The target is phosphatase NudJ from Gammaproteobacteria.

Target sequence: MIATIAQDSPRWRPNATVAAVIADGDRFLLVEESDPSTGATVFNQPAGHLEPGEGLIAAVEREVLEETRWHCHVSNYLGVALYTGGNGVTYLRHTFVATALTHDPTKALDPSIIAVHWFSLDEIRHRSQQLRSPLVYKAIEQFIKGQWAPLSLVVDL

Starting binder sequence: QHHHDRREAAQFFREVLRLILRLLREKGDAAFEQLRARFGGNAFGPYADYLSRNGLSREFDQLAAIFRRSPNYEEAIAAIEALLREFERRHRRQ

Here is the predicted structure of the unmutated complex.
Amino acid sequence: MIATIAQDSPRWRPNATVAAVIADGDRFLLVEESDPSTGATVFNQPAGHLEPGEGLIAAVEREVLEETRWHCHVSNYLGVALYTGGNGVTYLRHTFVATALTHDPTKALDPSIIAVHWFSLDEIRHRSQQLRSPLVYKAIEQFIKGQWAPLSLVVDL
Amino acid sequence: QHHHDRREAAQFFREVLRLILRLLREKGDAAFEQLRARFGGNAFGPYADYLSRNGLSREFDQLAAIFRRSPNYEEAIAAIEALLREFERRHRRQ
Repeated sequence: MIATIAQDSPRWRPNATVAAVIADGDRFLLVEESDPSTGATVFNQPAGHLEPGEGLIAAVEREVLEETRWHCHVSNYLGVALYTGGNGVTYLRHTFVATALTHDPTKALDPSIIAVHWFSLDEIRHRSQQLRSPLVYKAIEQFIKGQWAPLSLVVDL
Repeated sequence: QHHHDRREAAQFFREVLRLILRLLREKGDAAFEQLRARFGGNAFGPYADYLSRNGLSREFDQLAAIFRRSPNYEEAIAAIEALLREFERRHRRQ
């Protein structure tokens, strides 16, 4: 019998997620993935759930490596957004600015990832209906506008 | 105004140097060749712009030049270590 300690208080809670905006010149790193609720192909920043005991910045770096095989460095914060999807799930998504440094092709992509792309802004606009959520494009706009907040706003005790 | 911004950008640059050193030490020529290609193109343009807005354009140019001029990853490591020491000396009280 496995004791469930974290489950003794049935409060509503959003899903805490992290994401990274990463540029290469005028192109942005996006992942092509299958939306598990619809089966549709969508595009997103590298992103995922915060894991127990994990700091937000470490989570971003882990998700980028797992989903794209890029080693990155997180430099800035773009903010937090609250978004409730069509399935009723509410996401509390923290988005960061990161720099892609090296690609490690020796490991396979996460099985949930169909492909990794470097898209121009025009290519992203043409795919606006296939973005995982409105937050994907909004984060890129914030990056382009220079709305790069200091990481000191993110306290990881 | 922007003393906080300059300090943040200096911290960003310092941390990037340390990460690059770790990647070069762990991966050798594989990391070196990728980074050289990326600095030789425009991959880091937005980040160079960020550093430039915060008074650190010379520092970015120094890093890019290391990848342009170094013959191998060992020489790049040595040059980056020197750059980091000089950068730390200039920013020690900041």

All structures and outcomes here are computed predictions, plausible but unverified by experiment.

Trial 1 is L19→R + P46→N. In the starting binder, L19 on helix 1 rests against target H73 and L101, and P46 on helix 3 against target G25 and F143. Against the starting design, this variant wins on predicted affinity by a wide margin, and it becomes the current lead.

R19 keeps the contact with target L101 and hydrogen-bonds to the backbone of C72, while N46 stays against target F143 and bonds to the backbone of G25. Elsewhere, binder R38 gains a bond to the target backbone, and binder A43 and Y47 each lose one. Polar side chains probably help by pairing with exposed backbone groups, though neither replacement can be credited alone.

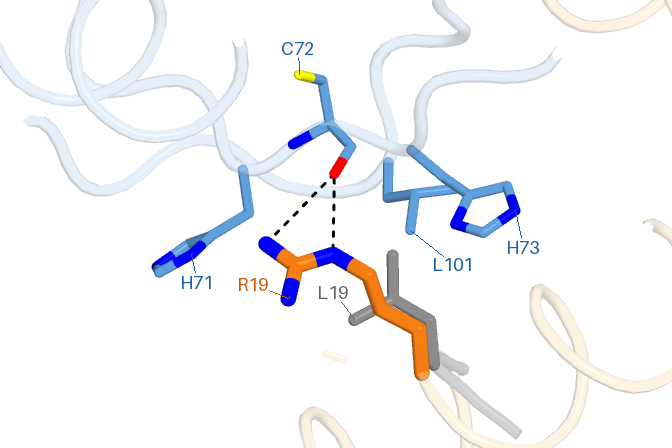
L19→R beside target H71, C72, H73 and L101, with the old side chain gray, the new one orange and the target's residues blue. In every panel, a dashed line is a polar contact in that particular model; the discussion ignores those that don't recur across predictions.

Trial 2 examines E15→I on helix 1, where the glutamate only grazes target H73. Predicted binding is greatly diminished, and the lead stands. The model finds no reliable placement for the variant. So faint a contact does not explain the loss, although a β-branched, nonpolar residue may be a poor fit for this helical position.

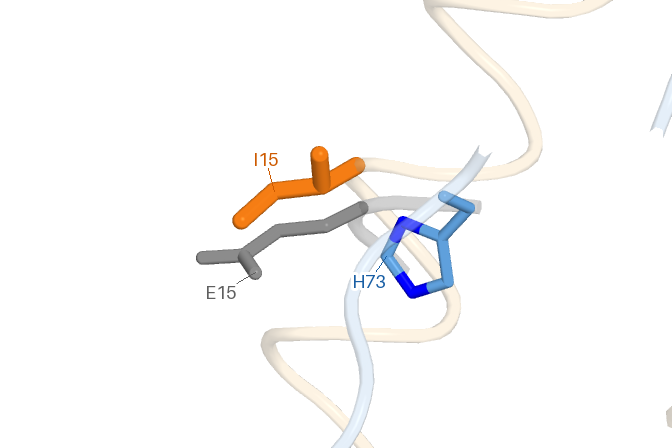
E15→I beside target H73.

Trial 3 makes A43→V + Y47→F on helix 3. In the current lead, A43 lies against target D24, and Y47 just brushes target T99. The status of the pair is predicted affinity far below the lead's, so it is dropped. No dependable complex emerges. Valine might crowd the target near D24, or the tyrosine hydroxyl might matter in this setting, but the trial cannot separate the two.

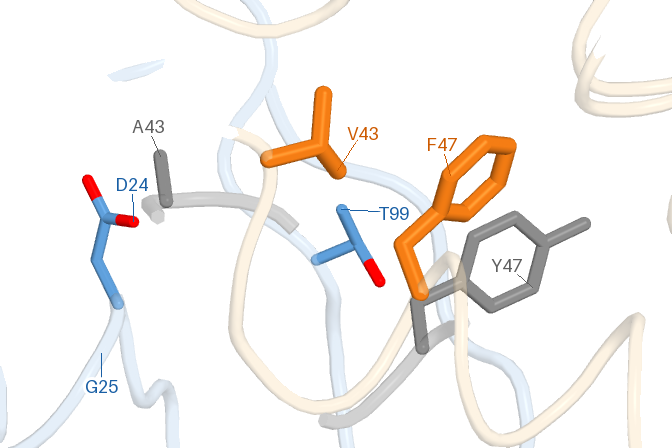
A43→V and Y47→F with target D24, G25 and T99.

Trial 4 is L35→F on helix 2, where the leucine nestles against target L101 and T102. Against the current lead, the variant loses heavily on predicted affinity and is set aside. Its position on the target is uncertain. A plausible reading is that a space suited to leucine cannot take a larger, rigid ring.

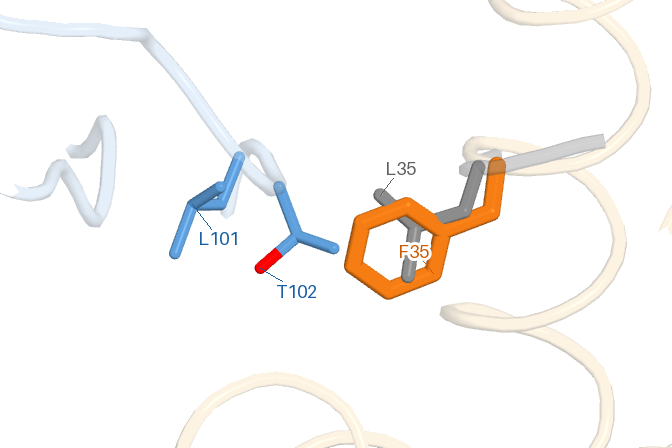
L35→F with target L101 and T102.

Trial 5 examines R19→N + Y50→P. Binder R19 bonds to the backbone of target C72 and touches L101, while Y50 on helix 3 leans on target N76 and W148. Modelled binding is sharply diminished, and neither replacement is kept. There is no trustworthy pose to inspect. Proline is a reasonable suspect, since it removes an aromatic surface and lacks the backbone NH that a helix uses, but its effect is not isolated.

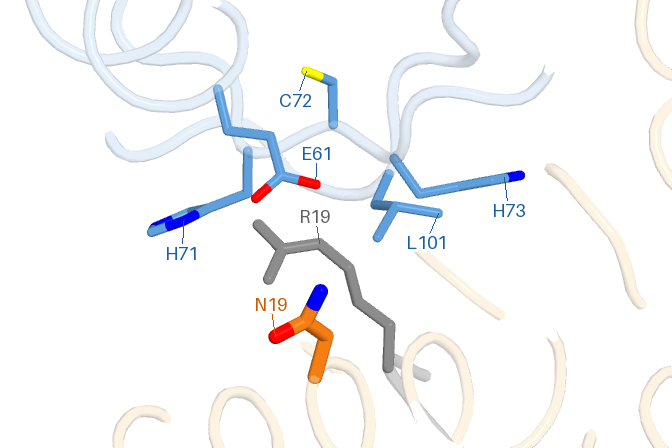
R19→N with target E61, H71, C72, H73 and L101.

Trial 6 makes E15→M + N42→Y. Binder E15 has only its glancing contact with target H73, and N42 on helix 3 shares a backbone-to-backbone hydrogen bond with target G25. Predicted affinity ends up far below that of the current lead, which stays. The model cannot settle on a bound arrangement. Tyrosine could in principle make the same backbone bond, so any harm from it would probably come through bulk or altered local shape. Losing E15 may also contribute.

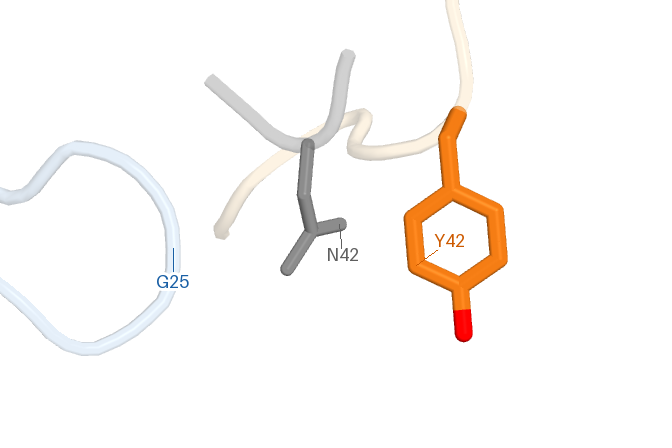
N42→Y near target G25, with the variant laid onto the earlier design's pose.

Trial 7 is V16→D + R19→M, both on helix 1. V16 sits against target H73, and R19 engages target L101 and the C72 backbone. Against the current lead, the variant loses by a large margin on computed affinity and is discarded. Its contacts cannot be read with confidence. Methionine cannot supply arginine's side-chain hydrogen bond, and aspartate may put a charge in a partly buried spot; either could be costly.

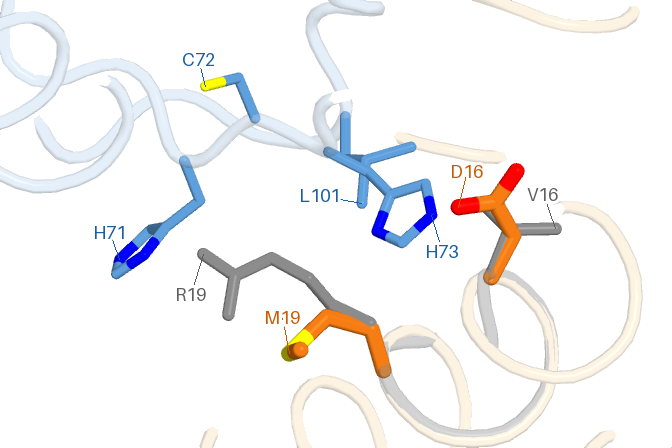
V16→D and R19→M, laid onto the earlier design's pose, with target H71, C72, H73 and L101.

Trial 8 examines E15→A + Q34→M. Binder E15 skims target H73, while Q34 on helix 2 lies along target T102 and H103 and bonds to the H103 backbone. Expected binding is much diminished, leaving the lead unchanged. No reliable pose results. Giving up the glutamine amide offers one explanation. However, all three variants lacking E15 fare badly, so that glutamate may matter in a way its contacts do not reveal.

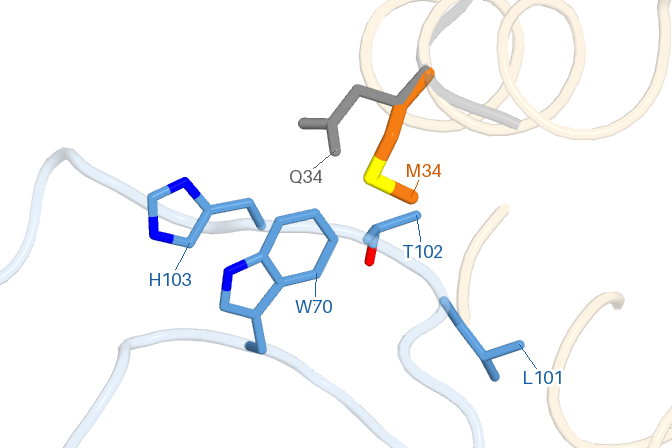
Q34→M, laid onto the earlier design's pose, with target W70, L101, T102 and H103.

Trial 9 makes E8→S + A43→K. E8 on helix 1 touches target P150 and hydrogen-bonds to S152 and to the backbone of L151 and S152, and binder A43 meets target D24. Predicted affinity falls far short of the current lead's, and the pair is dropped. The bound geometry is unresolved. Serine may be too short to reach glutamate's partners, and lysine, like valine earlier, may be too large for position 43.

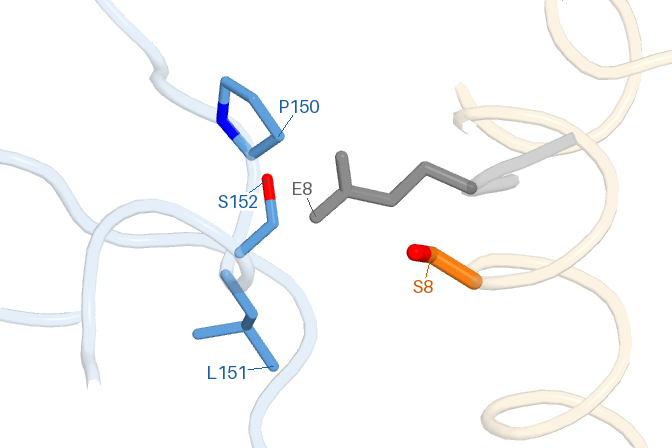
E8→S with target P150, L151 and S152.

Trial 10 is K27→L + A31→E. K27 on helix 1 forms a salt bridge with target D104, and A31 on helix 2 scarcely reaches target T102. Against the current lead, the variant loses badly on predicted affinity and is not kept.

L27 now rests on target H71, and E31 on target T102. Binder Y47 gains a bond to target H73, but the salt bridge is gone, as are the bonds from binder E8 to the target S152 side chain and from binder N42 to target G25. Removing a positive charge and adding a negative one may be unfavorable in the neighborhood of target D104.

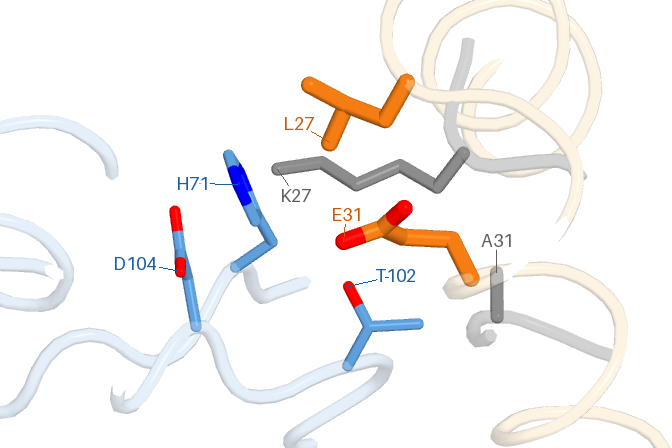
K27→L and A31→E with target H71, T102 and D104.

Trial 11 examines F12→Q on helix 1, where the ring lies over target H73 and S75. Predicted binding is greatly enhanced, and this variant becomes the current lead.

Q12 preserves both contacts, hydrogen-bonds to target H73 and also touches L151. Elsewhere, binder R19 gains a salt bridge with target E61, binder N46 a bond to the backbone of target A23, and binder Y47 a contact with target H73. As the only replacement, glutamine earns the credit. A histidine and serine surface probably prefers a partner that can hydrogen-bond to it as well as cover it.

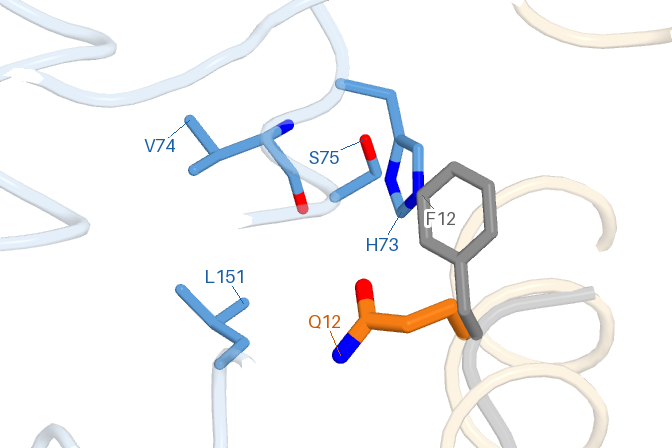
F12→Q with target H73, V74, S75 and L151.

Trial 12 makes Q62→E on helix 4, at a position with no lasting target contact. Predicted affinity is roughly retained, and the lead keeps Q62. The glutamate finds no steady partner on the target either, which likely explains why the added charge matters little.

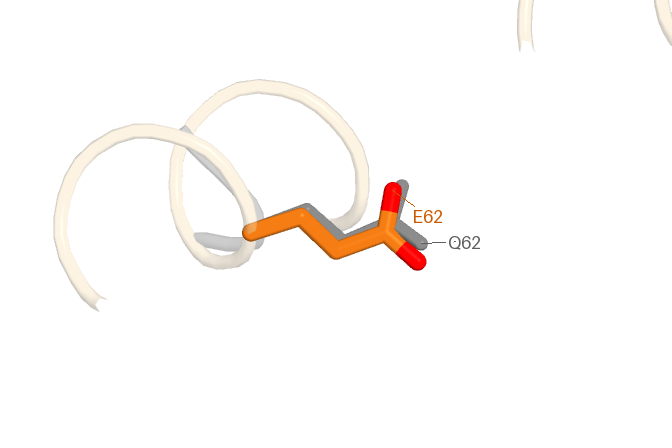
Q62→E, with no target residue close enough to be drawn.

Trial 13 is K27→Y + Y47→F. Binder K27 pairs with target D104, and Y47 now lies against target H73 and S75. Against the current lead, the variant wins on predicted affinity, and both replacements are carried forward.

Y27 presses against target H71 and D104 and hydrogen-bonds to both, while F47 keeps the contact with target S75. Binder R19 gains packing against target C72 but loses its bridge to E61, and binder E8 loses its bond to the backbone of target L151. Tyrosine's ring and hydroxyl may more than repay the lysine's salt bridge, though the credit cannot be divided. Y47→F is evidently acceptable here, which casts suspicion on A43→V in trial 3, with the caveat that the surrounding sequence has changed.

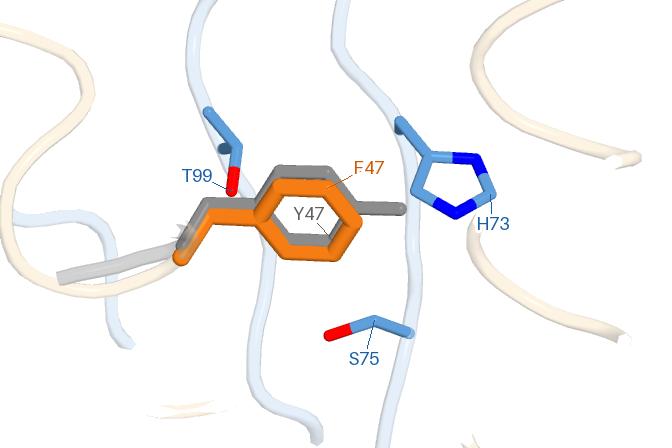
Y47→F with target H73, S75 and T99.

Trial 14 examines R19→N + Y27→M. Binder R19 bonds to the backbone of target C72 and lies along C72, H73 and L101, while binder Y27 bonds to target H71 and D104. Modelled binding is essentially unaffected, and the lead stays as it is.

N19 hydrogen-bonds to target H73, and M27 settles against target T102 and D104. These alternative contacts may compensate for those lost. Neither arginine nor tyrosine appears indispensable, and the tolerance of N19 here suggests that proline was the greater problem in trial 5.

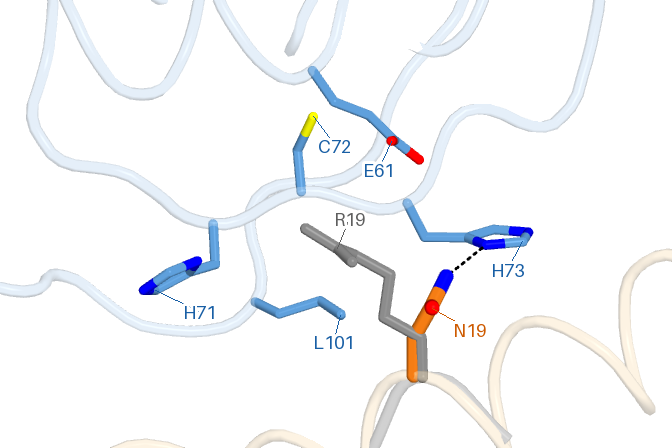
R19→N with target E61, H71, C72, H73 and L101.

Trial 15 makes V16→S on helix 1, where valine touches target H73. Predicted affinity stays about level with the current lead's, and valine is kept. Serine still meets target H73, although binder R19 no longer lies against that histidine, nor binder Y27 against target D104. The position seems to accept a small neutral side chain, whether polar or not.

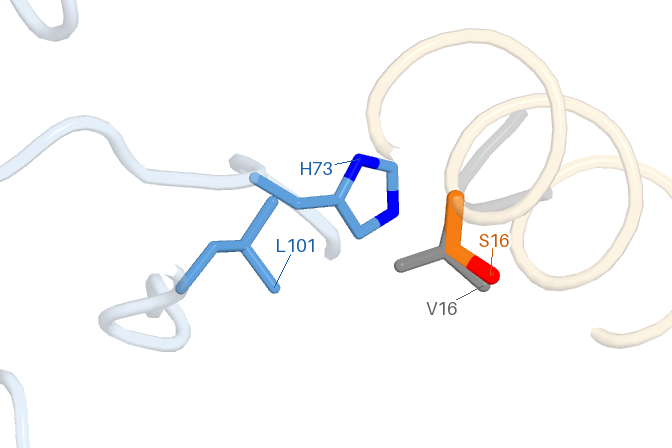
V16→S with target H73 and L101.

The best design overall comes from trial 13. It carries F12→Q + L19→R + K27→Y + P46→N + Y47→F, has a confidently modelled interface, and is predicted to bind far better than the start.

Final binder sequence: QHHHDRREAAQQFREVLRRILRLLREYGDAAFEQLRARFGGNAFGNFADYLSRNGLSREFDQLAAIFRRSPNYEEAIAAIEALLREFERRHRRQ

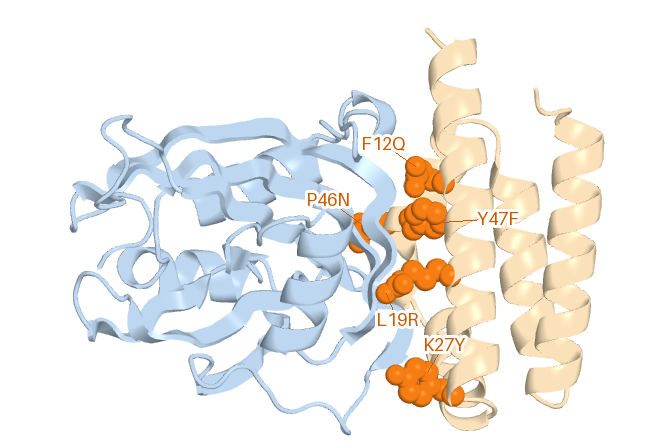
The whole final complex, with the target pale blue, the binder pale orange and the side chains that differ from the start as orange spheres.

For this target, the predictions favor nonpolar packing surrounded by hydrogen bonds, many of them to the target's backbone. Binder I20, L23, L35 and F44 cover target L101. Along the target strand from H71 to S75, the binder does best with glutamine at 12, a small neutral residue at 16 and a hydrogen-bonding side chain at 19. Tyrosine at 27 suits target H71 and D104, though methionine there does about as well when paired with N19. Binder E8, Q34, R38 and N46 supply polar links to target S152, H103, D24 and G25 respectively, and the rings of binder F47 and Y50 rest on target S75 and W148.

The predictions argue against phenylalanine at binder positions 12 and 35 and against giving up E15. With less certainty, because these replacements come in pairs, they also disfavor proline at 50, aspartate at 16, larger residues at 42 or 43, leucine at 27 with glutamate at 31, and losing the polar reach of E8 or Q34.